A helical protein surface that mixes aromatic rings with amides and charged groups poses a double problem: a binder must cover the nonpolar parts while finding partners for the polar groups it screens from water. The site addressed here, on a FadR/GntR family transcriptional regulator from Alphaproteobacteria, was of this kind, with a tryptophan set among glutamines. All structures and binding changes came from computational prediction of each variant's interface, not from measurement.

Target sequence: MQASDDNVRSYILSAIEAGTYPAGGRLPTERAMSDMLAVGRGAVRSALARLEGEGRIVRIAGSGTYVADQKGSAIDLSEETSPLQVMEARLTLEPPLVRLVAANATGADFSQMEQCIRSGAAAGSIDQFEHWDAAFHEAIAFATHNPIIIATYKLVTHARNNGTWGALKRKTLTDAARAAYQQDHEEILEALRQRDIEAAEAALRDHLVAIRVALLGH

Starting 70-residue minibinder: GPLTEQERKEVLEDFYILIFDAVQEHRQDPDYTPEELRAFIDAVLALAAPYFASEAEKEAFLARVRELLQ

The two are predicted to dock like this:
Amino acid sequence: MQASDDNVRSYILSAIEAGTYPAGGRLPTERAMSDMLAVGRGAVRSALARLEGEGRIVRIAGSGTYVADQKGSAIDLSEETSPLQVMEARLTLEPPLVRLVAANATGADFSQMEQCIRSGAAAGSIDQFEHWDAAFHEAIAFATHNPIIIATYKLVTHARNNGTWGALKRKTLTDAARAAYQQDHEEILEALRQRDIEAAEAALRDHLVAIRVALLGH
Amino acid sequence: GPLTEQERKEVLEDFYILIFDAVQEHRQDPDYTPEELRAFIDAVLALAAPYFASEAEKEAFLARVRELLQ
Repeated sequence: MQASDDNVRSYILSAIEAGTYPAGGRLPTERAMSDMLAVGRGAVRSALARLEGEGRIVRIAGSGTYVADQKGSAIDLSEETSPLQVMEARLTLEPPLVRLVAANATGADFSQMEQCIRSGAAAGSIDQFEHWDAAFHEAIAFATHNPIIIATYKLVTHARNNGTWGALKRKTLTDAARAAYQQDHEEILEALRQRDIEAAEAALRDHLVAIRVALLGH
Repeated sequence: GPLTEQERKEVLEDFYILIFDAVQEHRQDPDYTPEELRAFIDAVLALAAPYFASEAEKEAFLARVRELLQ
């Protein structure tokens, strides 16, 4: 995914330089770029997220993606944050969400969390496992049904796209670690299904602490 | 060279990930219409078709997509 998103990013930058996509002009959709460049849509999304963080493009919800008129001043969270900062954000933001999940989640929300767990267990590569791990935690945020919380948590998901995070996960996601994390996910989901706020919060916090220790040594 | 069995299954999983991400985007973006989602899913399924090793594998993949759309 990283090499493919570098290729997508390079293509877009070259097309901007060549005038194919002029300042203020609309870029092709993520799907169209995926088809045109023969890359996964995840790679296109990653490249667009990086370019948006660099100020080279602007995403306008409901309208599309556009070439920025001026050099960006926005921080690219995927390039400007550390794994420590990602874990600080997760430990601060994720465990308290369980109260809102208990209040608002539907059966469809739990089914989606379960799908993420099953897909992670079946993942054929570390990068696919990492996708499903991130999707599981994002599904918890989605299950709050609070658009502010969802939008805020997407910043965390974006920050997990950095190269340092990916490299640490590849080093630390042994077979044993993946199995332990999937067991943790099952415990969290079961506690959420039972609407047992205290058990869910503790399980999620303990899970995140275990990840922090694995990645950072503390 | 030809894909190993593991590489083929990884390719199928990448196609499923594309569908999963599109469904999430559709749910979060009011301007991403059901018609656009259906067209995208159909296109991905057409691209995935040569990678199914059996009708059973294809049906398992489709069941997974249907479950996601519930």

The binder's first helix supplied most of the starting interface. Its Glu13, Tyr16, Ile17 and Phe20 gathered around the target's Trp132, while Arg64 and Glu67 on its third helix reached the target's Ser119 and Arg118, respectively.

The first candidate changed aspartate 14 to asparagine, and its predicted hold on the target was looser than the starting design's. Asp14 had hydrogen-bonded to the target's Gln128. An amide can also form such bonds, so the charge may have mattered, but the variant could not be placed reliably enough to tell.

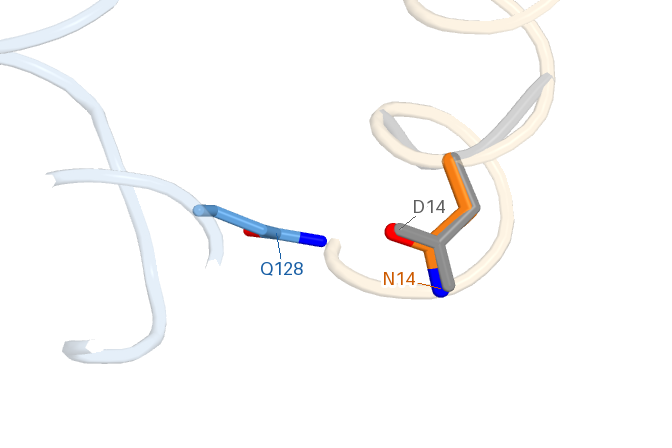
Aspartate 14 to asparagine beside target Gln128, with the old side chain gray, the new one orange and target residues blue. The close-ups each come from a single predicted structure, whose polar contacts are dashed; the description keeps to bonds found in a majority of the models.

A candidate combining glutamate 13 to leucine, glutamate 25 to glutamine and tyrosine 32 to aspartate lost predicted affinity. Only Glu13 had made steady contact, lying against the target's Gln128 and Trp132 and hydrogen-bonding to the latter. Leucine's side chain cannot make that bond, a possible cause, although the modelled arrangement was uncertain.

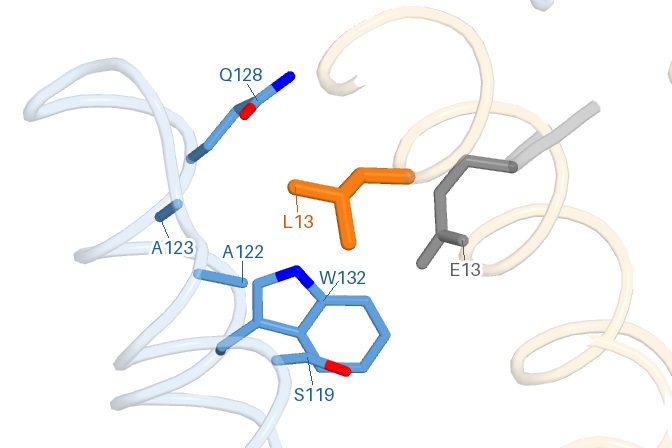
Glutamate 13 to leucine, with target Gln128 and Trp132.

After leucine 18 to alanine, glutamine 28 to tyrosine and tyrosine 32 to isoleucine, the modelled interface was plausibly more stable. Gln28 had rested on the target's Phe142, whereas Tyr28 met its Ile150. The binder shifted, its Glu25 gained a salt bridge to target Lys154, and its Phe20 and Arg27 lost packing and a hydrogen bond, respectively, with target Gln112. Positions 18 and 32 made no lasting contact, but no substitution was tested alone. All three entered the working design.

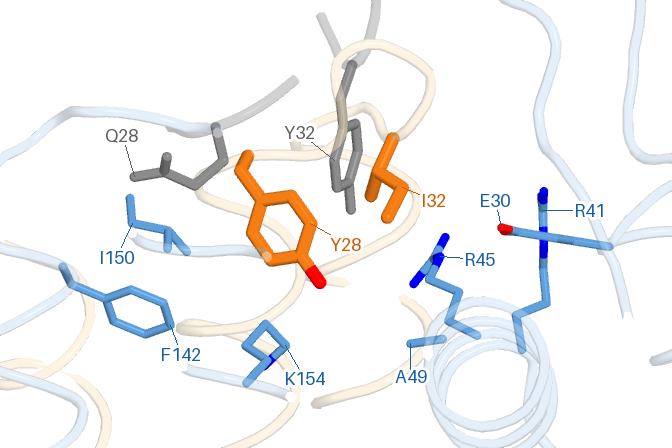
Glutamine 28 to tyrosine and tyrosine 32 to isoleucine, with target Phe142, Ile150 and Lys154.

For predicted binding, glutamate 10 to leucine was beneficial. This first-helix position kept its backbone hydrogen bond to the target's Gln128 and now packed against target Gly124, whose backbone lost a bond from the binder's Gln6. Glycine leaves the main chain exposed, and leucine probably covered that loop surface well. The substitution was kept.

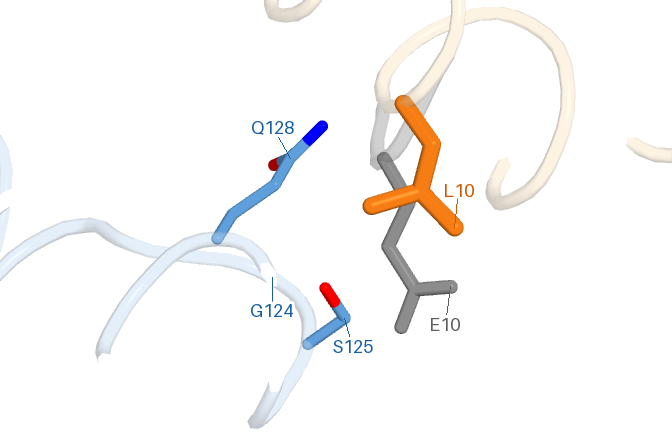
Glutamate 10 to leucine, with target Gly124, Ser125 and Gln128.

With glutamine 24 to phenylalanine, glutamate 36 to tyrosine and glutamate 67 to aspartate, the binder was predicted to grip far worse. Phe24 extended its position's contacts from the target's Gln112 and Phe142 to Glu138 and Ala139, while Tyr36 only grazed the target. The shorter Asp67 lost the salt bridge to target Arg118, and the binder's Tyr16 lost its bond to target Gln115. These polar losses may have outweighed the added packing.

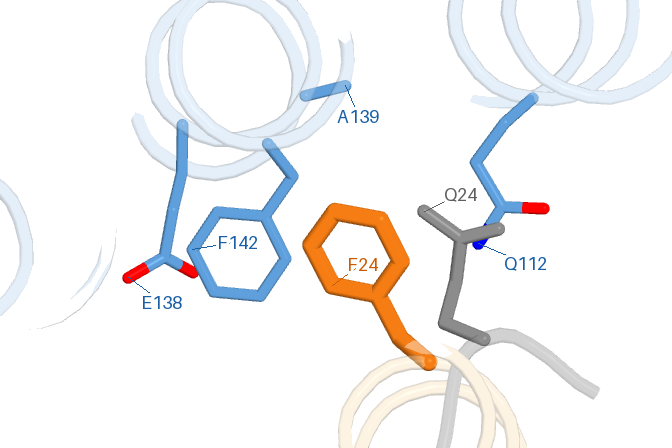
Glutamine 24 to phenylalanine, with target Gln112, Glu138, Ala139 and Phe142.

Judged against the working design, phenylalanine 15 to histidine left the computed hold neither firmer nor looser. The binder moved, but neither ring engaged the target steadily, and Phe15 stayed.

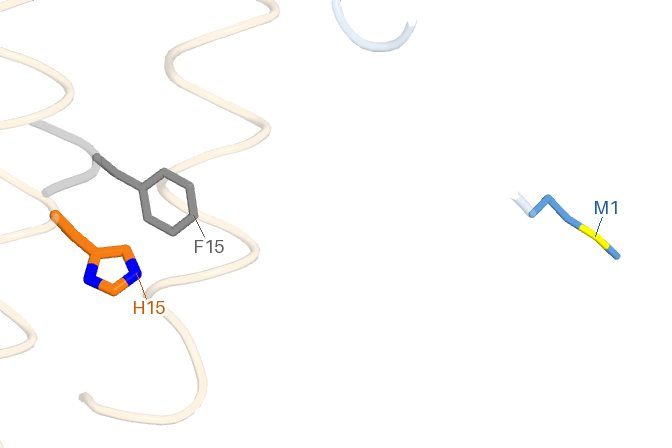
Phenylalanine 15 to histidine, with target Met1.

The leucine 10 to alanine candidate lost a great deal of predicted affinity. The backbone bond to the target's Gln128 survived, but the packing on its Gly124 disappeared and the binder shifted. A methyl group was apparently too short to reach the loop.

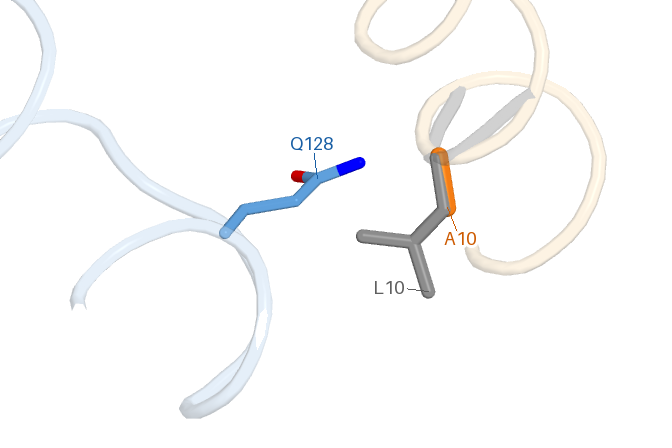
Leucine 10 to alanine, with target Gln128.

Changing glutamine 24 to serine gave a plausibly more stable modelled interface, and was carried forward. Where glutamine had lain against the target's Gln112 and Phe142, serine hydrogen-bonded to Gln112. The binder's Phe20 and Arg27 recovered their original contacts with that residue, and its Asp29 paired with target Lys154. The Phe24 candidate had also restored those Gln112 contacts, so serine's small size and its own bond seemed the likelier advantages.

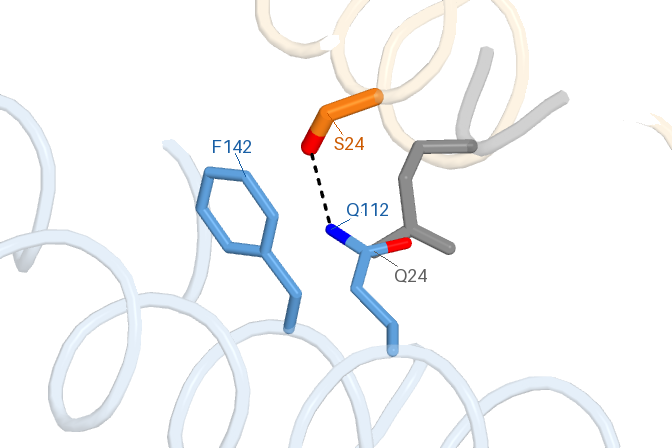
Glutamine 24 to serine, with target Gln112 and Phe142.

Together, glutamate 13 to methionine and isoleucine 17 to threonine were severely detrimental to predicted binding. No dependable structure emerged. The pair removed the carboxylate bonded to the target's Trp132 and shrank the nonpolar side chain against its His131 and Trp132, and either loss could have been responsible.

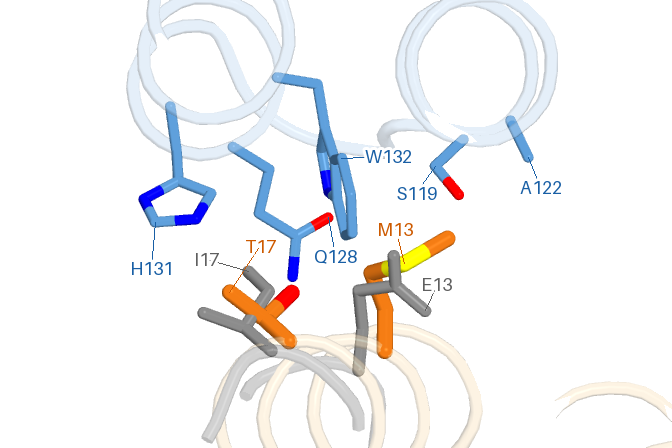
Glutamate 13 to methionine and isoleucine 17 to threonine, with target Gln128, His131 and Trp132.

With glutamate 13 to phenylalanine, phenylalanine 20 to valine and glutamate 35 to arginine, the expected grip was much worse. The binder's placement was again unresolved. Glu35 had lain outside the interface, so suspicion fell on losing Glu13's hydrogen bond and the Phe20 ring, which had spanned the target's Gln112, Cys116 and Trp132.

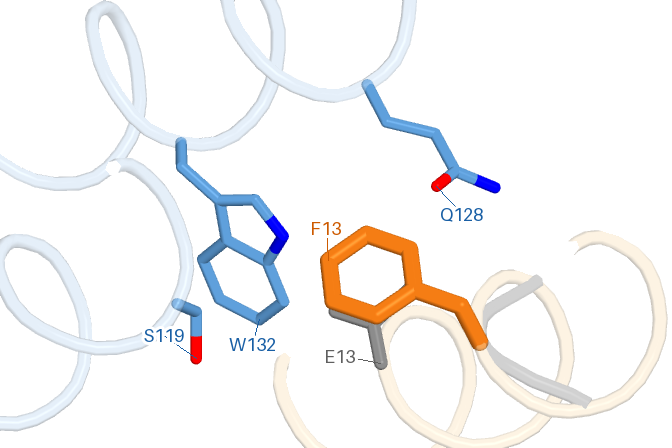
Glutamate 13 to phenylalanine, with target Ser119, Gln128 and Trp132.

Arginine 64 to glutamine loosened the predicted hold relative to the working design. Arginine had hydrogen-bonded to the target's Ser119, whereas glutamine found no regular partner, probably for lack of reach.

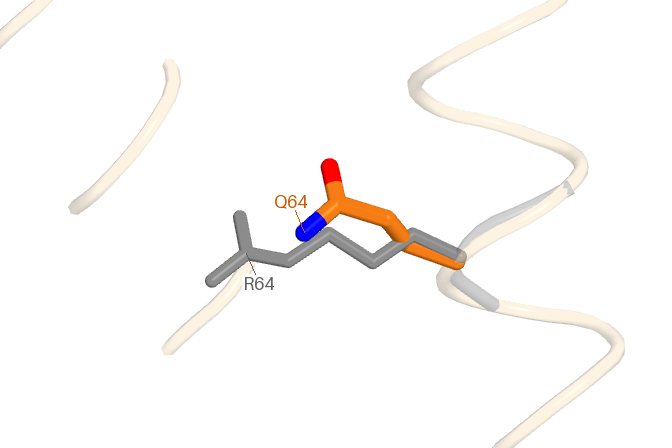
Arginine 64 to glutamine on the binder.

The isoleucine 17 to phenylalanine candidate suffered a large drop in computed affinity. The ring still touched the target's His131 and Trp132, but its bulk seemed to displace the helix. The binder's Asp21 lost a hydrogen bond to target His131 and approached the like charge of target Glu138, and the salt bridge from binder Asp29 to target Lys154 broke.

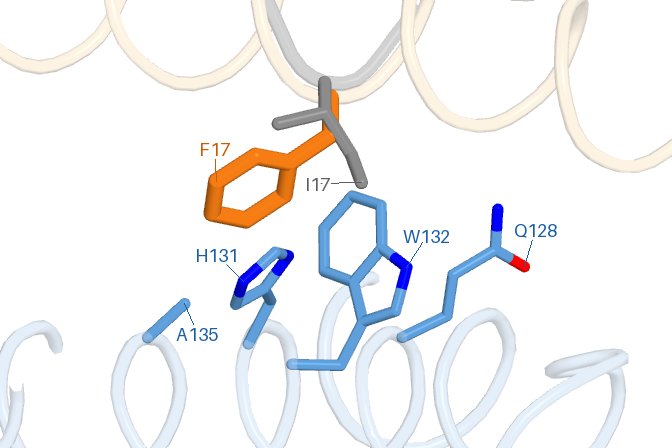
Isoleucine 17 to phenylalanine, with target His131, Trp132 and Ala135.

After aspartate 31 to tryptophan, the predicted interface was plausibly less stable. The binder shifted, but neither residue at this loop position held on to the target, so the contacts did not explain the result.

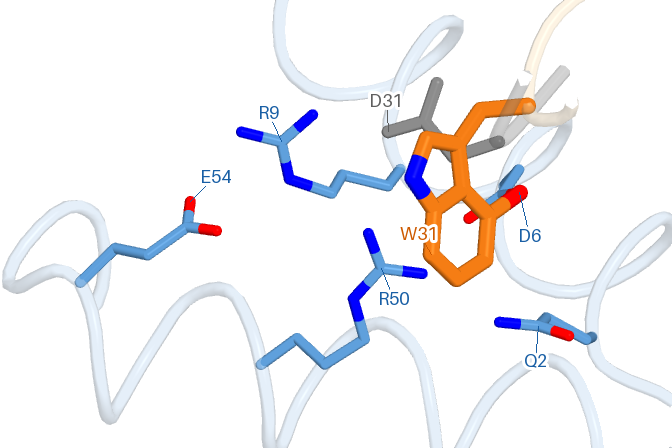
Aspartate 31 to tryptophan, with target Asp6, Arg9, Arg50 and Glu54.

As far as modelled binding went, phenylalanine 15 to asparagine with leucine 47 to glutamine was beneficial, and both joined the working design. These positions, on the first and second helices, had no persistent target contact before or after. The binder settled differently, suggesting an indirect effect that could not be assigned to either substitution.

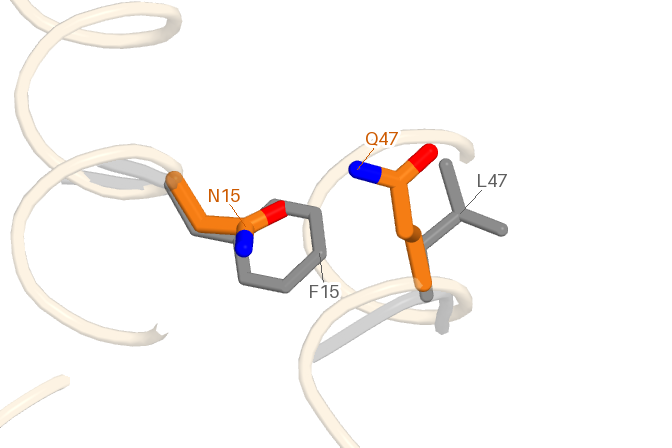
Leucine 47 to glutamine and phenylalanine 15 to asparagine on the binder.

With leucine 10 to asparagine, phenylalanine 20 to tryptophan and aspartate 29 to threonine, the binder was expected to grip far less well. Asn10 merely brushed the target's Gly124 and Gln128, and neutral Thr29 gave up the salt bridge to its Lys154. Trp20 added contact with target Gln115, while the binder's Tyr16 and Asp21 lost their bonds to target Gln115 and His131. Any of these changes could have contributed.

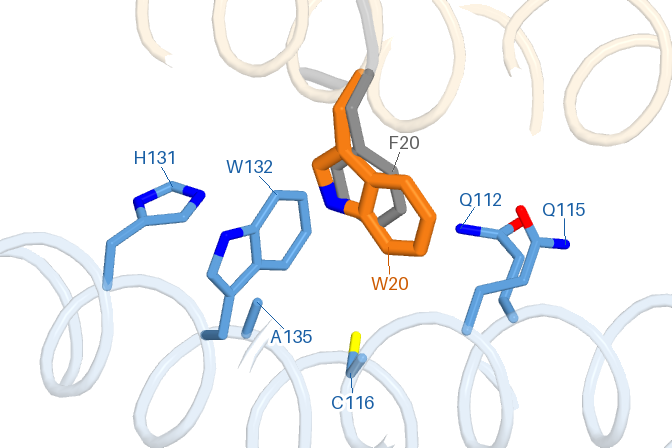
Phenylalanine 20 to tryptophan, with target Gln112, Gln115, Cys116 and Trp132.

Combining lysine 9 to arginine, serine 24 to glutamine and alanine 46 to proline made the predicted hold far looser than the working design's. Gln24 still hydrogen-bonded to the target's Gln112, but the binder's Phe20 packing and Arg27 bond there were lost, as was its Asp21 bond to target His131. Positions 9 and 46 made no steady contact, though proline may have distorted the second helix.

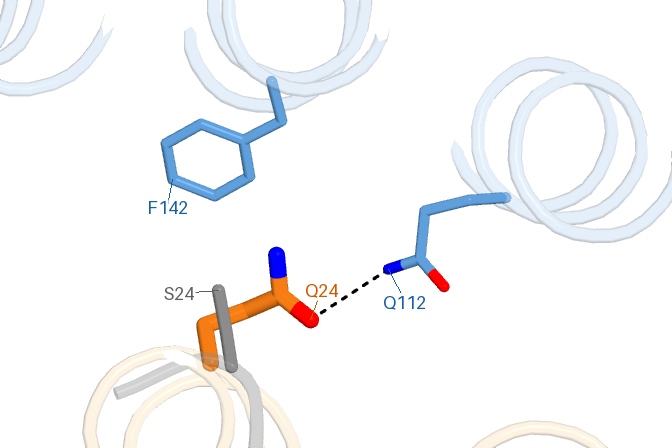
Serine 24 to glutamine, with target Gln112 and Phe142.

The best design overall carried Leu10, Asn15, Ala18, Ser24, Tyr28, Ile32 and Gln47. Its predicted binding was far better than the starting design's, and its interface was modelled with confidence.

Final sequence: GPLTEQERKLVLEDNYIAIFDAVSEHRYDPDITPEELRAFIDAVLAQAAPYFASEAEKEAFLARVRELLQ

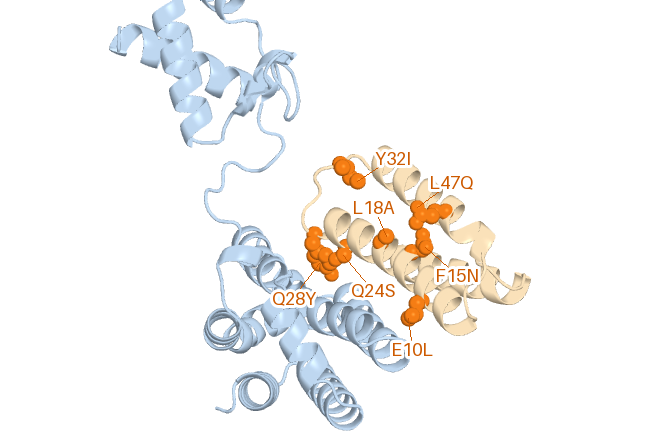
The final complex, with the target pale blue, the binder pale orange and side chains that differ from the start as orange spheres.

The predictions favored a helix that surrounded the target's Trp132 with Tyr16, Ile17, Phe20 and a hydrogen-bonding Glu13. At one end, they preferred leucine at binder position 10 against target Gly124, and aspartate at 14 for target Gln128. At the other, they preferred a small polar residue at 24, which shared target Gln112 with the binder's Arg27, while Tyr28 finished against target Asp109, Gln112, Phe142 and His145. Polar links completed the site: binder Asp21 to target His131, binder Glu25 and Asp29 to target Lys154, and the binder's long Arg64 and Glu67 to target Ser119 and Arg118.

Single substitutions argued against shortening the side chains at binder positions 10 and 64, neutralizing 14, enlarging 17 or placing tryptophan at 31. Replacing Glu13 or Phe20 was also disfavored, though only ever tested alongside other changes.